The site on this target, the molybdopterin synthase catalytic subunit from Pseudomonadota, poses a problem of mixed chemistry. Tryptophan, tyrosine and proline rings lie across strands and loops beside charged side chains, so a binder has to cover nonpolar surface without burying polar groups unpartnered.

Target sequence: MILVSPADFSVADQIAALRQRTAGDAGALVSFTGYVRDYAQGQGTQSLYLEHYPGMCENEILSICQEAAARWSVLDYTVVHRVGELPLSEQIVLVAVASAHRGEAFRACEYIIDALKTRAPFWKRETLSDGQKFWVQQRESDTEKTEQWRHGDKGESA

Starting minibinder, 63 residues: QEEDAEAKIEFVKRMLKWLVEEAGYEDNEEIEKALEAAKNGDDKEAFELFQRIFRKLEKKQRR

Predicted structure:
């Protein structure tokens, strides 16, 4: 089940629904929940605004989950991703994977999380406590390291 | 479906407001091409055009 929505969600309800869909077959469920944290190194993140391309984002998330299910024996999965204005500490995303054994659930869940960070088409705007707004589309912690390995960009001056 | 079409319309409105009114992006022709592609359902083209716009915006913020 994949949902991209501005509405908040209940982790407990989503886990219960996934358990219901896999009752009798699932021996393990692994989940990850992401939250808005202070990304501004003490400058005070007030909120994160997430914009997505409607339909295309959902399709990319589905593709990621199908890849994970093809690589590991996944019984079912849930991805809920919020969009819009998310204040500090709000839930951003839930990824939950059910499988017969924990090894596949851990691997598939981690694969989906990692792929979401690099492939899901979101545009991000951070708002600081002083009201300043700036784009964080290419987050230094994730994107810069990935770009350096993938493209050899270390030769270019910043 | 109707909900998907309405979501696209609202997306177009938000992107127009954001790029023109808030970010002050000056290449109106580039914005218009991206918005028109989205309205026409050329989603891959629209997404690529928006990605180009945001890369330019990000570079300007770093200057």
């Amino acid at each position: 089940m994949i949902l991209v929505s501005p509405a908040d969600f209940s982790v407990a309800d989503q886990i219960a629904a996934l358990r219901q869909r896999t009752a009798g077959d699932a021996g393990a469920l692994v989940s990850f929940t992401g939250y808005v944290r202070d990304y501004a190194q003490g400058q005070g993140t007030q909120s994160l605004y997430l914009e997505h391309y409607p339909g295309m984002c959902e399709n990319e998330i589905l593709s990621i989950c199908q890849e994970a299910a093809a690589r590991w024996s996944v019984l079912d999965y849930t991805v809920v991703h919020r969009v819009g204005e998310l204040p500090l500490s709000e839930q951003i995303v839930l990824v939950a994977v059910a499988s017969a054994h924990r090894g596949e659930a851990f691997r598939a869940c981690e694969y989906i999380i990692d792929a979401l960070k690099t492939r899901a088409p979101f545009w991000k705007r951070e708002t600081l406590s002083d009201g300043q707004k700036f784009w964080v589309q290419q987050r230094e912690s994730d994107t810069e390291k990935t770009e350096q390995w993938r493209h050899g960009d270390k030769g270019e001056s910043a | 479906q109707e909900e998907d079409a309405e979501a696209k319309i609202e997306f177009v409105k938000r992107m127009l407001k954001w790029l023109v009114e808030e970010a002050g992006y000056e290449d109106n022709e580039e914005i218009e091409k991206a918005l028109e592609a989205a309205k026409n359902g050329d989603d891959k083209e629209a997404f690529e055009l928006f990605q180009r716009i945001f890369r330019k915006l990000e570079k300007k913020q770093r200057r």

The starting binder met the site mainly with its first and third helices. Its F11, F47 and F50 gathered around target Y53 and W123, its W18 and F54 lay against target W135, and its R14 and E22 paired with target E51 and R125, respectively. Every structure and binding effect described here is a computational prediction, not a measurement.

## Round 1

A7I/D42M/D43I/F50I was predicted to bind much more weakly than the starting design. Binder D43 had hydrogen-bonded to target Y53, which isoleucine's side chain cannot do, and binder F50 had covered target Y53 and W123. Either change may have hurt, but the mutant could not be placed reliably on the target.

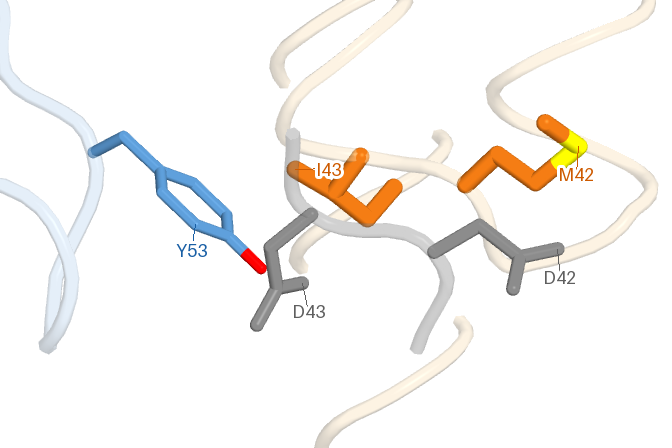
D43I and D42M are shown with target Y53, with old side chains in gray, new ones in orange and the target's in blue. Throughout, dashed lines are the polar contacts of just the one model drawn; the discussion ignores those that don't recur across predictions.

## Round 2

A38W/F47Y was predicted to bind more tightly and became the parent sequence, the running best on which further mutations were made. In helix 3, Y47 kept the phenylalanine's contacts with target Y53, M56, P121 and W123 while adding a hydroxyl. In helix 2, W38 only grazed target Y53, where alanine had rested. Binder M15 also gained contact with target W123, so the benefit may have come from a wider resettling, and neither mutation can be credited alone.

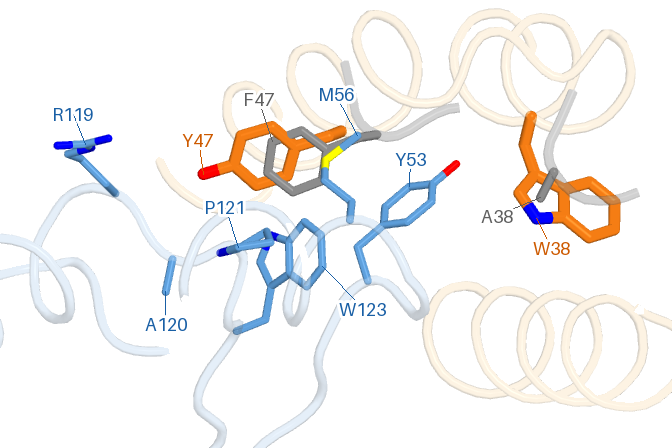
F47Y and A38W appear with target Y53, M56, P121 and W123.

## Round 3

With D4L/A7R/L57V/E58V, the binder was predicted to bind more tightly, and all four mutations were carried forward. Early in helix 1, L4 reached target P54 and G55, where aspartate had made no lasting contact. R7 kept alanine's contact with target P54 and added a hydrogen bond to target H52 and a salt bridge to target E58.

In helix 3, position 57 let go of target W135, while the binder's new V58 took it up. The added nonpolar cover and charge pairing plausibly outweighed a lost salt bridge between binder E22 and target R125.

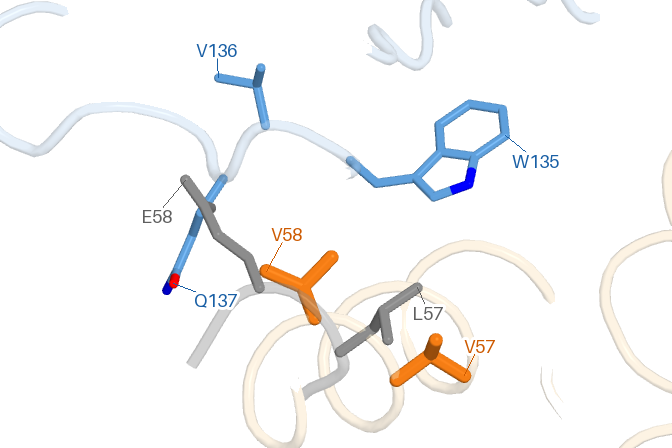
Binder mutations E58V and L57V are drawn with target W135, V136 and Q137.

## Round 4

L4E/R7H/D43L/V58I gave a design predicted to bind far more weakly than the parent sequence. No dependable pose emerged. Possible causes include putting a charge where binder L4 had covered target P54, giving up the arginine's salt bridge, and removing binder D43's hydrogen bond to target Y53.

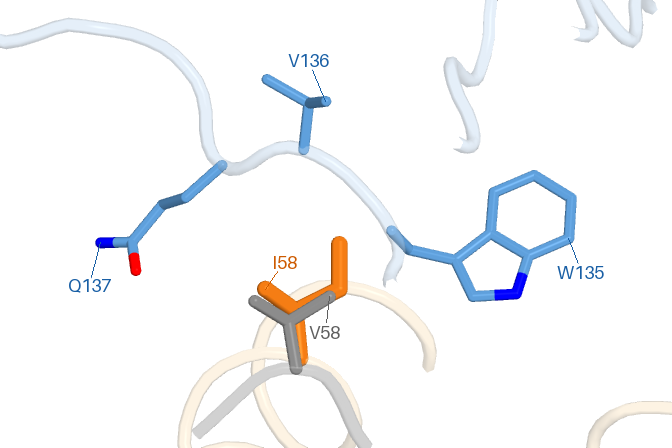
V58I is shown with target W135, V136 and Q137.

## Round 5

After R7D/F11R/M15L/Q51Y, predicted binding was much weaker, and the binder's placement was uncertain. Aspartate at position 7 could repel target E58, while arginine at 11 would bring a charge among the rings of target Y53, P54 and W123. These explanations rest on the parent sequence's contacts alone.

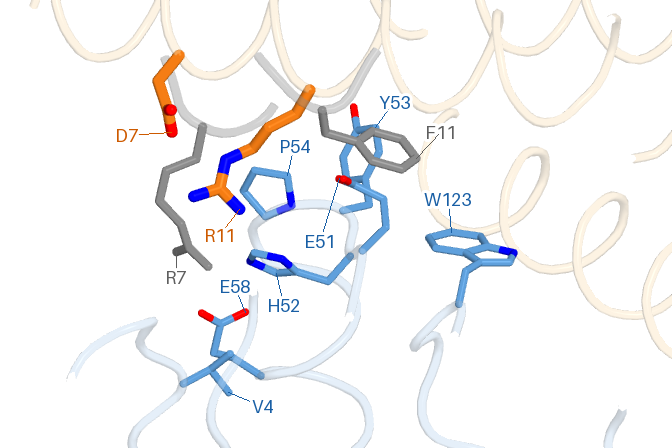
F11R and R7D appear with target E51, H52, Y53, P54, E58 and W123.

## Round 6

The F11Y/R63K variant was predicted to bind far more weakly. Y11 still lay along target E51 through P54 but left target W123, which also lost its hydrogen bond from binder Q51. At the binder's tail, K63 gave up arginine's contact with target F134. The extra hydroxyl at 11 may have been hard to accommodate, though the tail mutation could have contributed.

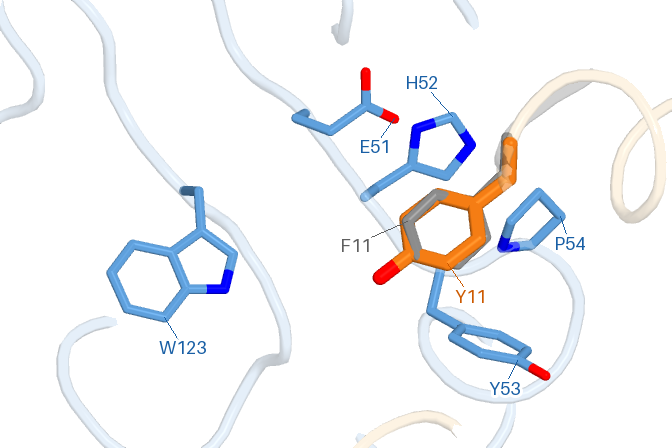
F11Y is drawn with target E51, H52, Y53, P54 and W123.

## Round 7

K8V/F11M, both in helix 1, weakened predicted binding. V8 touched target Y53 as well as P54, but M11 lacked the phenylalanine's contacts with target H52 and W123. Replacing a broad ring with a flexible chain may have cost packing in this particular sequence background.

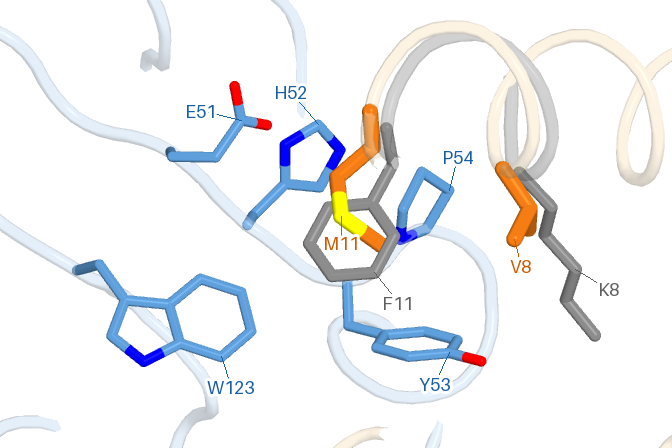
F11M and K8V are shown with target E51 through P54 and W123.

## Round 8

A binder carrying L4P/R7W/Q51R/R63T was predicted to bind much more weakly. Its P4 no longer covered target P54 and G55, and its W7 kept target P54 without either of arginine's polar bonds. Binder R51 lost the hydrogen bond to target W123, and T63 left target F134. Together these losses probably exceeded the gains around target R125.

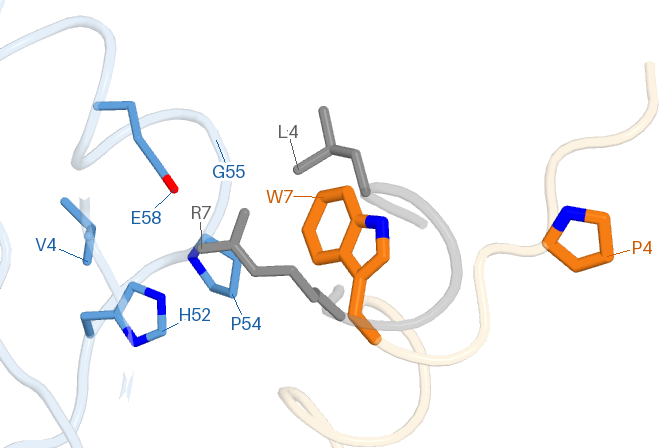
R7W and L4P appear with target H52, P54, G55 and E58.

## Round 9

For K8V/F50M, the prediction was much weaker binding. Binder V8 only brushed target P54, which lysine had lain against, and position 50 in helix 3 made marginal contact with target W123 both before and after. Such small differences do not explain so large a drop.

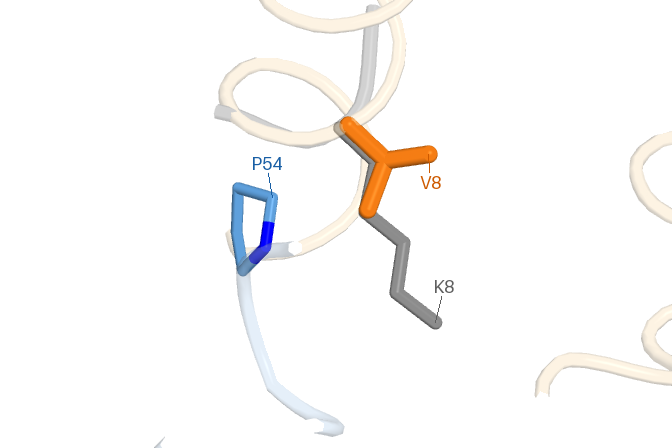
K8V is drawn with target P54.

## Round 10

R7P/Q51W/F54Y/Q61I was predicted to bind far more weakly and yielded no trustworthy pose. Binder R7, Q51 and Q61 had hydrogen-bonded to target H52, W123 and the W135 backbone, respectively. Replacing all three probably stripped away polar anchors, and proline may also have distorted helix 1.

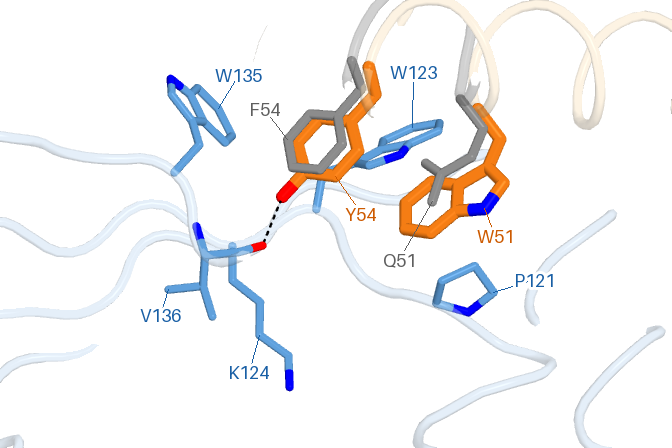
F54Y and Q51W are shown with target P121, W123 and W135.

## Round 11

Predicted binding became much weaker with K8I/F11Y/R14N/F54V, and the complex could not be modelled with confidence. Binder R14 had bonded to target Y49 and E51, a role that the short, neutral asparagine is unlikely to fill. F11Y had also featured in the large loss of round 6, though neither round isolated it.

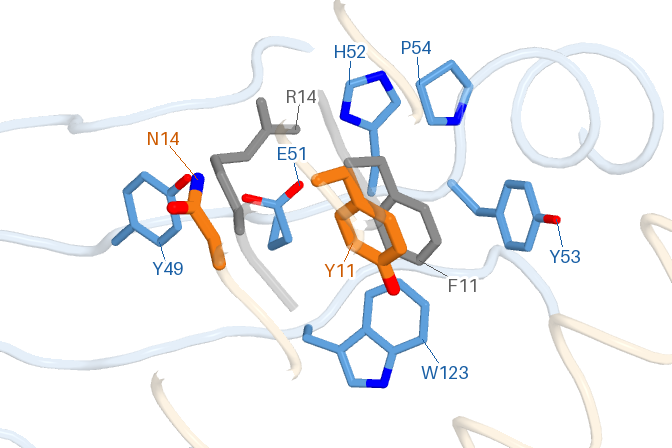
F11Y and R14N appear with target Y49, E51, Y53 and W123.

## Round 12

The F11M/W18M/F54V/R63Q design was predicted to bind more tightly and became the parent sequence. In helix 1, W18 had rested only on target W135, whereas M18 also reached target Y49, E51 and R125. In helix 3, the smaller V54 kept both target tryptophans, and binder L19 newly met target W135. M11 again gave up target H52 and W123, and Q63 left target F134.

Trimming three aromatic side chains together may have let the helices settle closer. F11M and F54V had each appeared in designs with weaker predicted binding, so their value may depend on the accompanying mutations.

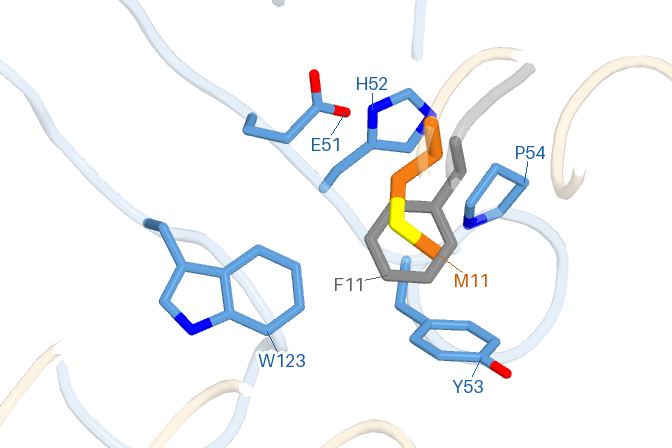
F11M is drawn with target E51, H52, Y53, P54 and W123.

## Round 13

L19Y/E22Q/A23T/V57F left the binder predicted to bind much more weakly. Late in helix 1, Y19 and T23 had no stable contact with target W135, and neutral Q22 could not keep the salt bridge to target R125 that the parent sequence had regained. Binder F57 lay against target W135, as V57 by then did. Binder M15 also lost target E51 and W123, suggesting that helix 1 had shifted.

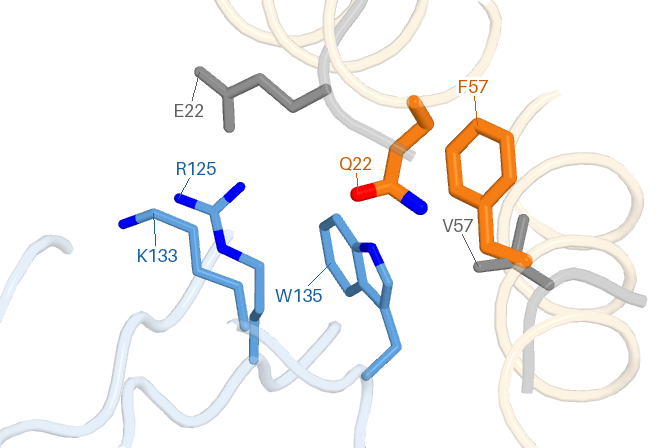
E22Q and V57F are shown with target R125, K133 and W135.

## Round 14

With K8V/A46T, predicted binding was essentially unchanged, and the parent sequence was kept. Binder V8 covered target Y53 and P54 as lysine had, and T46 in helix 3 kept alanine's contact with target Y53. The lysine's charge therefore seemed dispensable in this background.

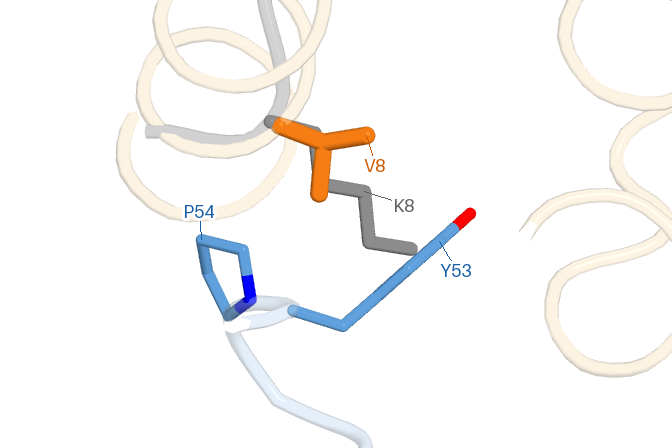
K8V appears with target Y53 and P54.

## Round 15

M11L/R14Y/A23F/V54I was predicted to bind far more weakly. Binder L11 kept methionine's partners, and F23 settled on target W135, which I54 no longer reached. Binder Y14 made new contacts, including a hydrogen bond to target R125, but surrendered arginine's hydrogen bond to target Y49 and salt bridge to target E51. Binder K8 also came away from the target. The added aromatic contact apparently could not repay these losses.

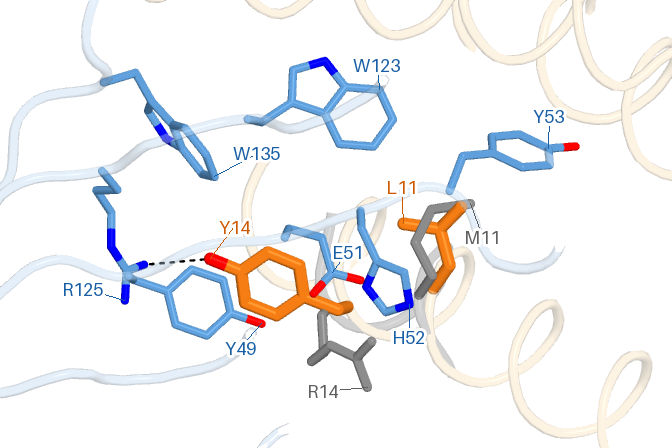
M11L and R14Y are drawn with target Y49, E51, Y53, R125 and W135.

## Round 16

R7E/E36Q/W38A/V54M produced a binder predicted to bind more weakly, and it was not kept. Its E7 stayed on target P54 but lost the bonds to target H52 and E58. Contacts at binder positions 36, 38 and 54 were unchanged, while M18 lost target E51 and R125. The charge reversal is a plausible cause, although it was not tested alone.

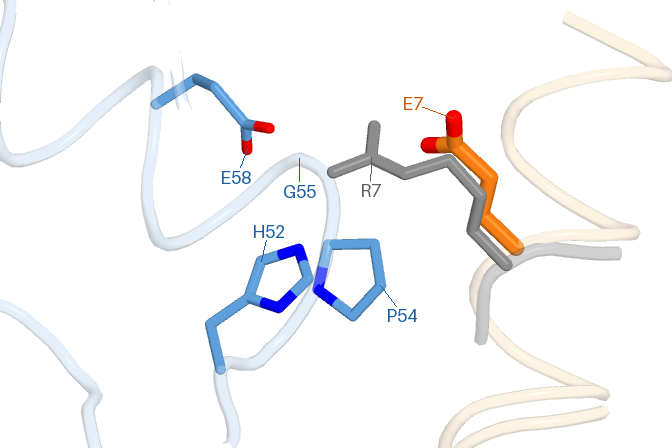
R7E is shown with target H52, P54, G55 and E58.

## What the predictions favor

The best design came from round 12 and combined the mutations of rounds 2, 3 and 12. It was predicted to bind far more tightly than the start, with a confidently modelled interface.

Final sequence: QEELAERKIEMVKRMLKMLVEEAGYEDNEEIEKALEAWKNGDDKEAYELFQRIVRKVVKKQRQ

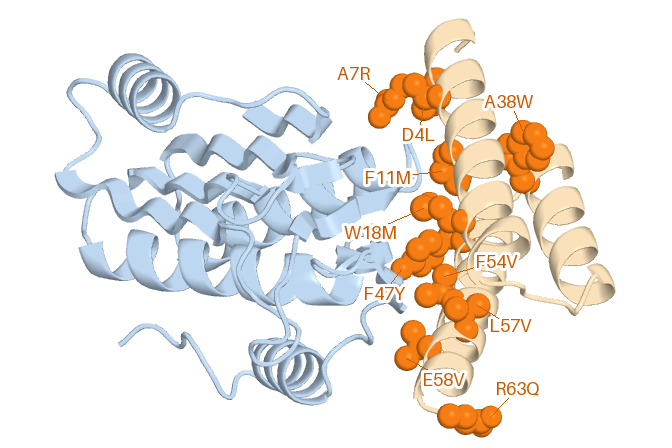
The whole final complex shows the target in pale blue, the binder in pale orange and side chains that differ from the start as orange spheres.

The predictions favor nonpolar cover over the target's rings. Binder L4, K8 and M11 covered target P54, while an aromatic ring at binder position 47 spanned target Y53, M56, P121 and W123. Around target W123 and W135, the best combination used flexible or compact hydrophobic side chains at binder M15, M18, L19, V54, V57 and V58, alongside F50.

They also favor matched polar partners around that surface. Binder arginines at 7 and 14 paired with target E58 and E51, and a glutamate at 22 with target R125. Binder D43, Q51 and Q61 supplied hydrogen bonds to target Y53, W123 and the W135 backbone.

Every design that replaced one of those polar residues was predicted to bind more weakly, so they are best retained. The predictions also argue against tyrosine or arginine at binder position 11, glutamate or proline at 4, and replacing F50. Because mutations always came in groups, these preferences are better supported as combinations than as rules for single residues.